Q: The target is the Bacteroidota alpha-ketoglutarate-dependent dioxygenase AlkB: MLSGRLNYYRDGNDSVAWHSDKDTIPGLKTEIASVSLGQERNFDFRNKDDHKQQYSIKSEHGSLLLMKPDLQKYWEHRIAKSARPMQARINLTFRKVIV

The starting nanobody, numbered sequentially, is: QVQLVESGGGSVQAGGSLRLSCAASGNTSSIALVGWFRQAPGKEREGVAALLRSLGLTYYADSVKGRFTVSLDNAKNTVYLQMNSLKPEDTALYYCAAAANPIYVRPLSRRYYDYWGQGTQVTVSA

A: All structures and binding effects here are model predictions, so experiments might show otherwise.

Q: In the binder's CDR2, Ser54 hydrogen-bonds to target Glu31 and Lys96, while Leu55 rests against target Leu2, Ala33, Phe94 and Lys96. Judge the S54A/L55I variant: does binding drop?

A: Yes, predicted binding drops, and the starting design remains the baseline. No reliable complex emerges, but losing the hydroxyl that reaches Glu31 may contribute.

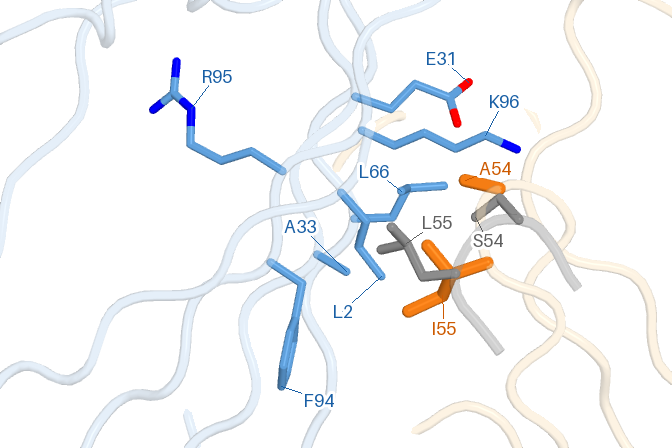
S54A/L55I near target Leu2, Glu31, Phe94 and Lys96, with old side chains gray, new ones orange and target residues blue. Only one of the repeated predictions is pictured each time, with dashes for its possible hydrogen bonds; the description keeps to bonds found in a majority of the models.

Q: Binder Tyr59 touches target Val35, and Arg106 in CDR3 forms a salt bridge with target Glu60. Is Y59N/R106L likely to reinforce the interaction?

A: No, it is predicted to undermine it. The new contacts are uncertain; removing either the ring or the charge could be responsible.

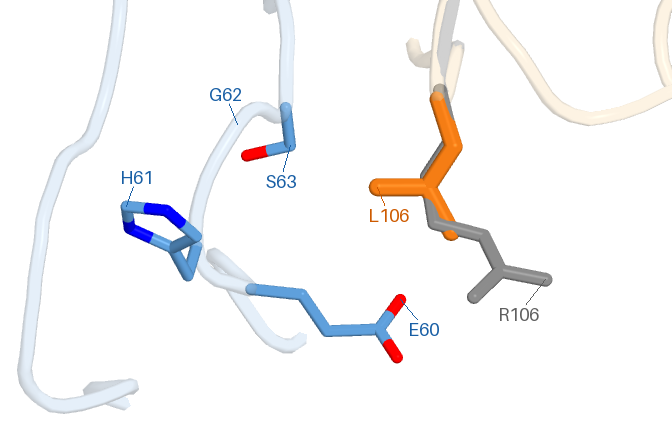
R106L near target Glu60, His61 and Ser63.

Q: S54Y/P102A replaces the serine bonded to target Glu31 and a CDR3 proline lying against target Leu66. Will the target be bound less tightly?

A: Yes, less tightly in the prediction, with no clear placement. Tyrosine may be too bulky to reproduce serine's hydrogen bond.

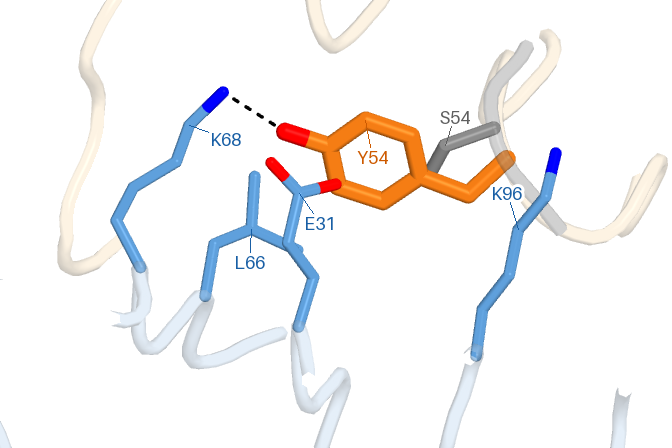
S54Y near target Glu31, Lys68 and Lys96.

Q: Binder Tyr104 contacts target Ile57, Lys58 and Ser63, and hydrogen-bonds to Glu60 and the backbone of Lys58 and Glu60. S54I/Y59N/Y104V/R106L replaces it along with the partners of target Glu31, Val35 and Glu60. What is the expected consequence?

A: Decline. The geometry is unresolved, though valine cannot supply tyrosine's side-chain hydrogen bonds, one of several possible costs.

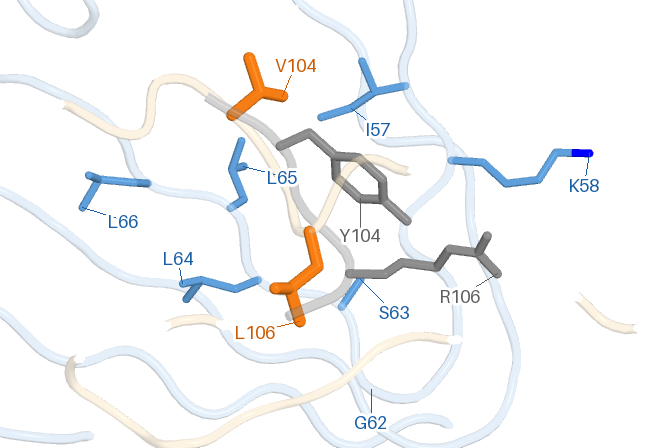
Y104V/R106L near target Ile57, Lys58 and Ser63.

Q: Binder Leu52 and Pro107 both touch target Leu64, and Leu52 also meets Leu66. Judge L52T/P107T: does binding drop?

A: Yes, computed binding drops. There is no dependable structure, but small, polar threonines plausibly cover those target leucines poorly.

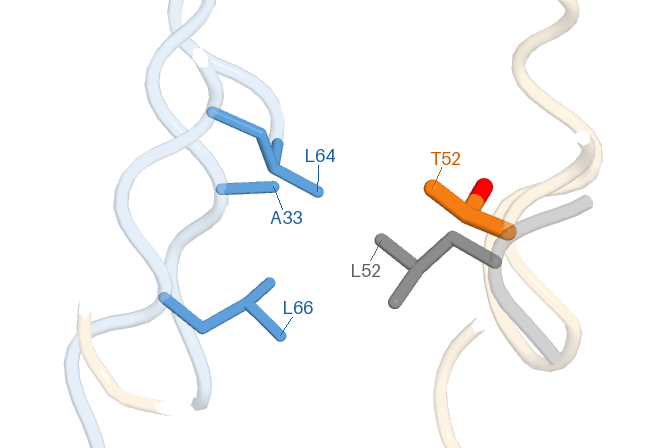
L52T near target Ala33, Leu64 and Leu66.

Q: Binder Leu55 and Leu57 share target Phe94, Ile103 pairs backbones with target Leu66, and Tyr104 bonds to target Glu60. Is L55F/L57W/I103D/Y104F likely to reinforce the interaction?

A: No, the modelled interaction is undermined and its arrangement unclear. Losing Tyr104's hydroxyl or putting aspartate beside a hydrophobic strand could hurt, though neither is isolated.

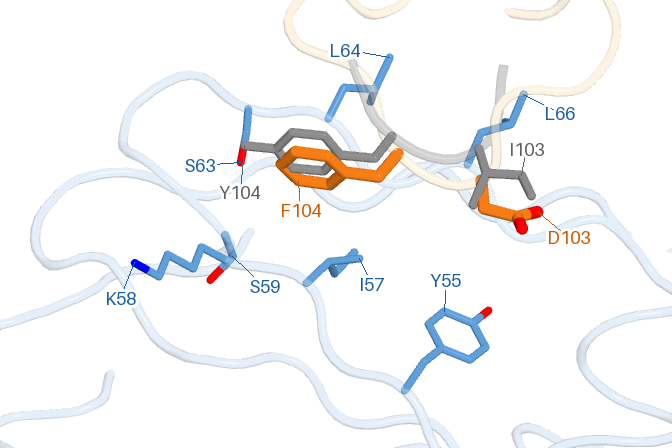
I103D/Y104F near target Ile57, Lys58, Ser63 and Leu66.

Q: R53L/S54F/L55T/Y104I changes binder Arg53, which has no steady contact, plus the residues facing target Glu31, Phe94 and Ile57. Will the target be bound less tightly?

A: Yes, a looser hold is predicted, so the baseline is still the start. No convincing fit appears; lost side-chain hydrogen bonds at binder positions 54 and 104 may matter.

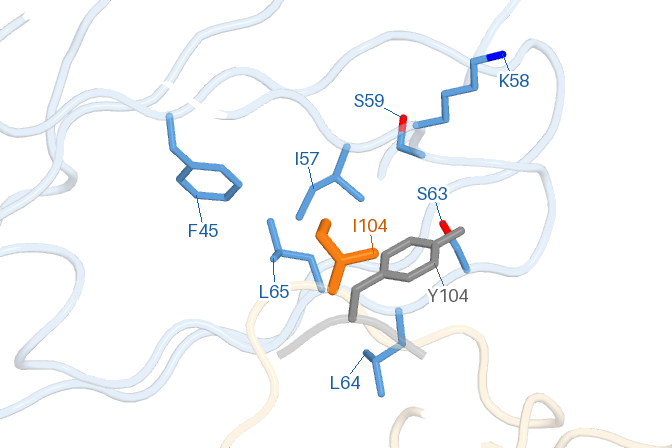
Y104I near target Ile57, Lys58, Ser63 and Leu65.

Q: S54R/L55Y replaces the serine bonded to target Glu31 and Lys96, and the leucine against target Leu2, Ala33, Phe94 and Lys96. What is the predicted consequence?

A: Improvement. This becomes the baseline. Arg54 forms a salt bridge with Glu31 and lies along Lys96, although near the like charge of target Lys68. Tyr55 keeps leucine's contacts, adds target Leu66 and hydrogen-bonds to Glu31. Together they probably engage that acid better while keeping the hydrophobic patch covered.

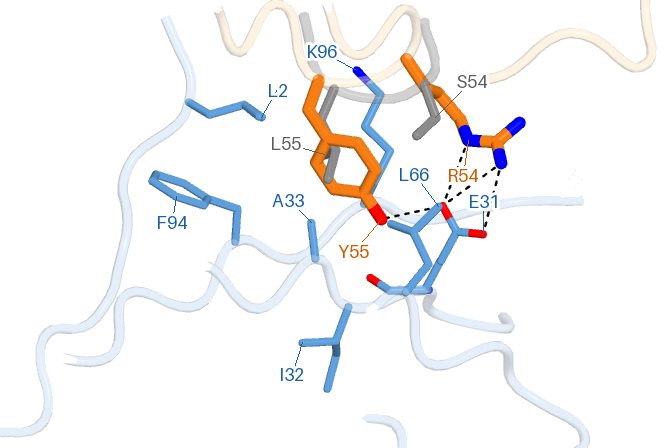
S54R/L55Y near target Leu2, Glu31, Ala33, Phe94 and Lys96.

Q: Y55R/Y104K replaces the binder tyrosines bonded to target Glu31 and Glu60. Judge this variant: does binding drop?

A: Yes, predicted binding drops sharply, leaving no trustworthy complex. Positive charge apparently cannot stand in for both rings, even beside acidic residues.

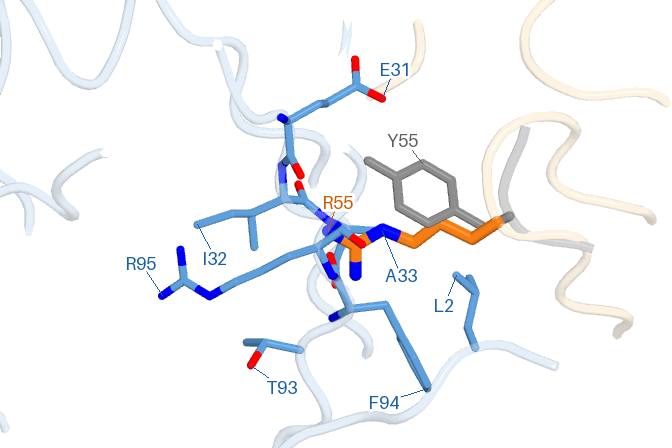
Y55R, overlaid on the baseline pose, near target Leu2, Glu31 and Phe94.

Q: Binder Tyr59 now only grazes target Val35, Gly62 and Leu64, while Arg106 rests against target Glu60 and Ser63. Is Y55K/Y59N/Y104S/R106G, which also replaces those two hydrogen-bonding tyrosines, likely to reinforce the interaction?

A: No, it is predicted to undermine it severely. The contacts cannot be assigned, but removing three rings probably strips away much of the packing surface.

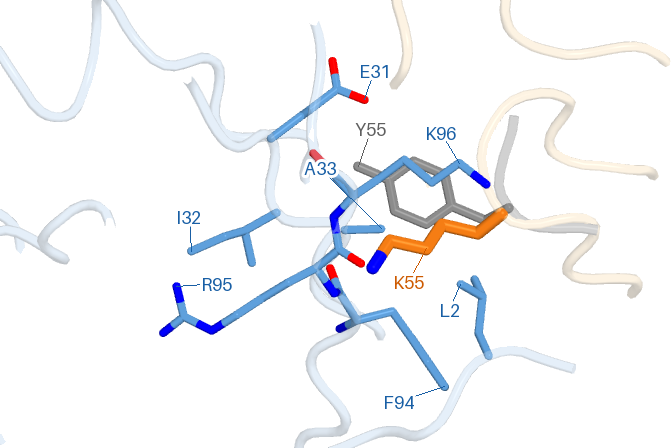
Y55K, overlaid on the baseline pose, near target Glu31, Phe94 and Lys96.

Q: Binder Arg106 meets target Glu60 and Ser63, and binder Tyr112 just brushes Glu60. Will the target be bound less tightly after R106K/Y112D?

A: No, about equally tightly by prediction, and the baseline stays. Lys106 touches Ser63, while Asp112 makes no lasting contact, suggesting that neither original side chain is essential.

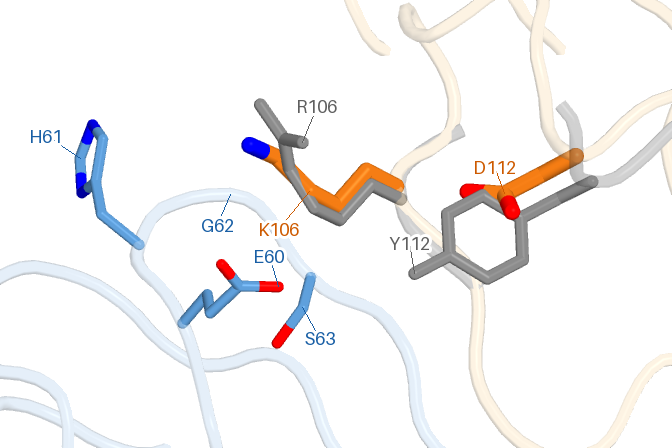
R106K/Y112D near target Glu60, His61 and Ser63.

Q: Binder Pro102 sits against target Leu66, and Tyr104 bonds to target Lys58 and Glu60. What is the expected consequence of P102E/Y104K?

A: Decline, and a large one. No binding mode stands out; charged side chains may suit the surface around target Leu66 and Ile57 poorly.

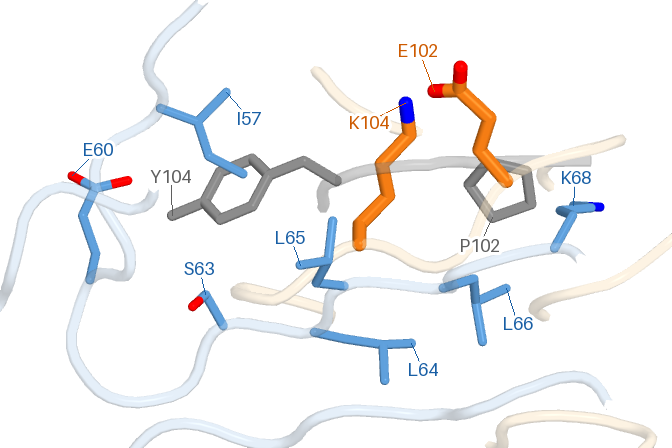
P102E/Y104K, overlaid on the baseline pose, near target Ile57, Glu60 and Leu66.

Q: L52A/Y104R changes the leucine on target Leu64 and Leu66, and the tyrosine beside target Ile57. Judge this variant: does binding drop?

A: Yes, computed binding drops steeply, without a settled pose. Alanine presumably covers less, and arginine may not reproduce tyrosine's fit.

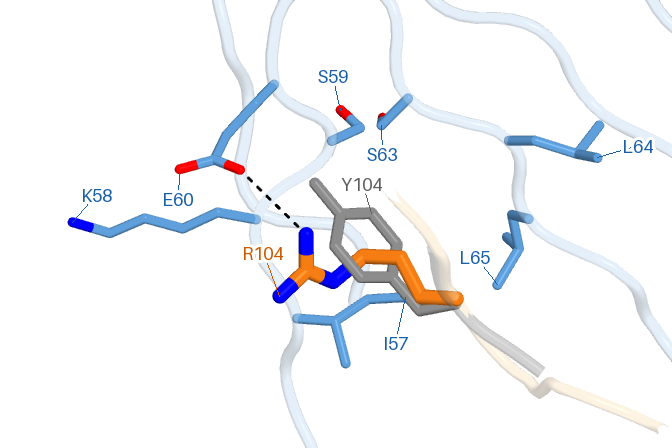
Y104R near target Ile57, Lys58, Glu60 and Ser63.

Q: In the binder, CDR1's Ala32 has no steady contact, Tyr59 skims target Val35, Ile103 pairs with target Leu66, and Pro107 touches target Ser63 and Leu64. Is A32L/Y59W/I103L/P107Y likely to reinforce the interaction?

A: Yes, it is predicted to, and all four mutations join the baseline. Leu32 brushes target Leu66 and Lys68, and Trp59 settles against Val35. Leu103 keeps the backbone bond and adds target Leu65. Tyr107 contacts target Gly62 and Ser63, pairing backbones with Gly62. Broader packing and the added backbone bond may outweigh two losses: binder Leu52 leaves Leu66, and Arg106 leaves Ser63.

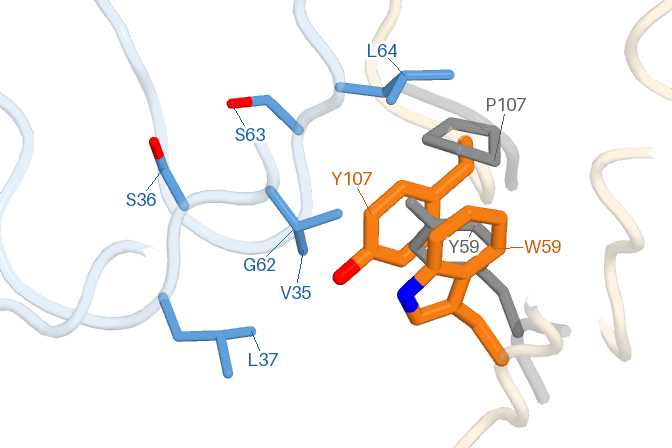
Y59W/P107Y near target Val35, Gly62, Ser63 and Leu64.

Q: Binder Ala100 has no consistent target contact, while Pro102 leans on target Leu66. Will the target be bound less tightly after A100L/P102S?

A: No, more tightly in the prediction, making this the baseline. Leu100 still has no steady partner, and Ser102 only grazes Leu66. Binder Leu32 now rests on Leu66, while Tyr55 loses it. These contacts do not clearly explain the gain.

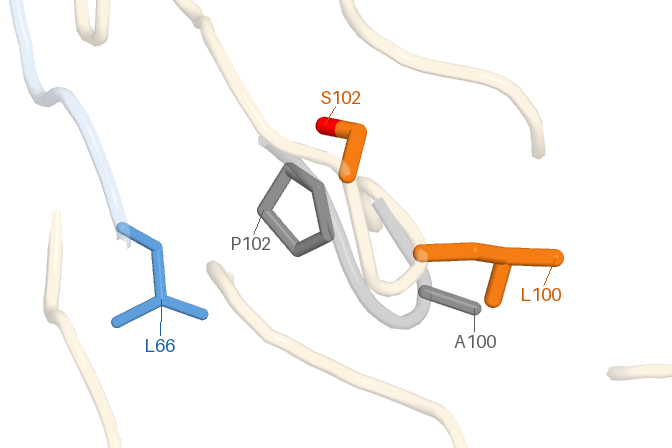
A100L/P102S shown with target Leu66.

Q: Binder Leu32 and Leu52 cover target Leu66 and Leu64 respectively, while Tyr55 and Tyr104 bond to target Glu31 and Glu60. What is the predicted consequence of L32A/L52F/Y55G/Y104N?

A: Decline, by a wide margin, so the baseline stands. The placement is uncertain, but losing both tyrosines probably costs packing and hydrogen bonds in two loops at once.

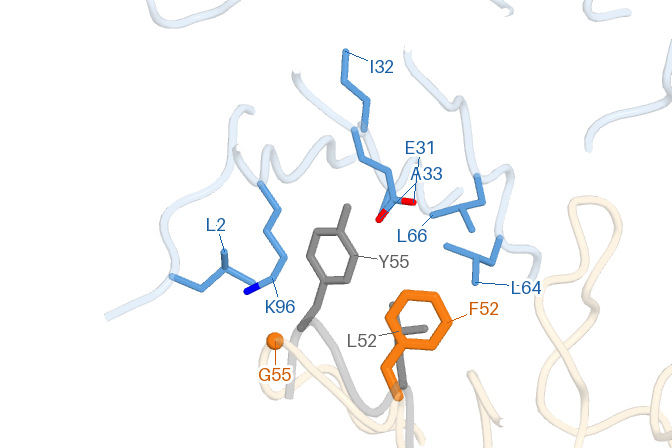
L52F/Y55G, overlaid on the baseline pose, near target Glu31, Ala33, Leu64 and Leu66.

Q: Which design is best overall?

A: A32L/S54R/L55Y/Y59W/A100L/P102S/I103L/P107Y, which has a confidently modelled interface and is predicted to bind far better than the start: QVQLVESGGGSVQAGGSLRLSCAASGNTSSILLVGWFRQAPGKEREGVAALLRRYGLTWYADSVKGRFTVSLDNAKNTVYLQMNSLKPEDTALYYCAAALNSLYVRYLSRRYYDYWGQGTQVTVSA

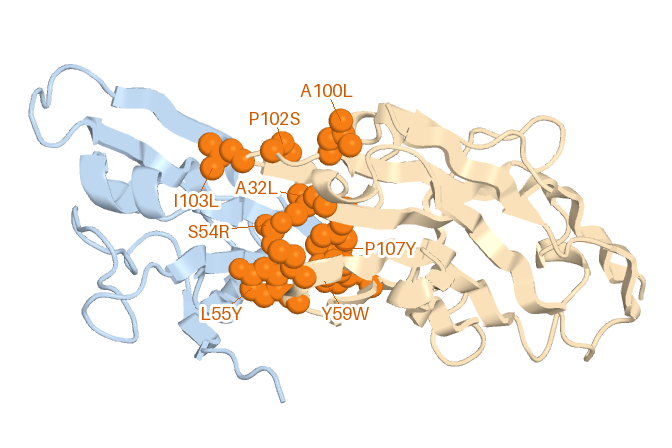
The final complex, with the target pale blue, the binder pale orange and side chains that differ from the start as orange spheres.

Q: What does this target want from a binder?

A: The predictions favor hydrophobic cover with well-placed polar groups, though mutations always come in combination, so individual roles are inferred. Tyrosines at binder positions 55 and 104 appear central: one covers target Leu2, Ala33 and Phe94 while bonding to Glu31, and the other lies against target Ile57 while bonding to Lys58 and Glu60. Arginine at 54 complements Glu31.

They also favor Leu103, Val105 and Tyr107 in CDR3 pairing backbones with target Leu66, Leu64 and Gly62. Binder leucines at 32, 52 and 57 and tryptophan at 59 cover target Leu66, Leu64, Phe94 and Val35 respectively. Position 102 accepts serine, and 106 tolerates lysine.

They disfavor variants that shrink Leu52, put a nonpolar or aromatic residue at 54 or, above all, trade Tyr55 and Tyr104 for small or charged side chains.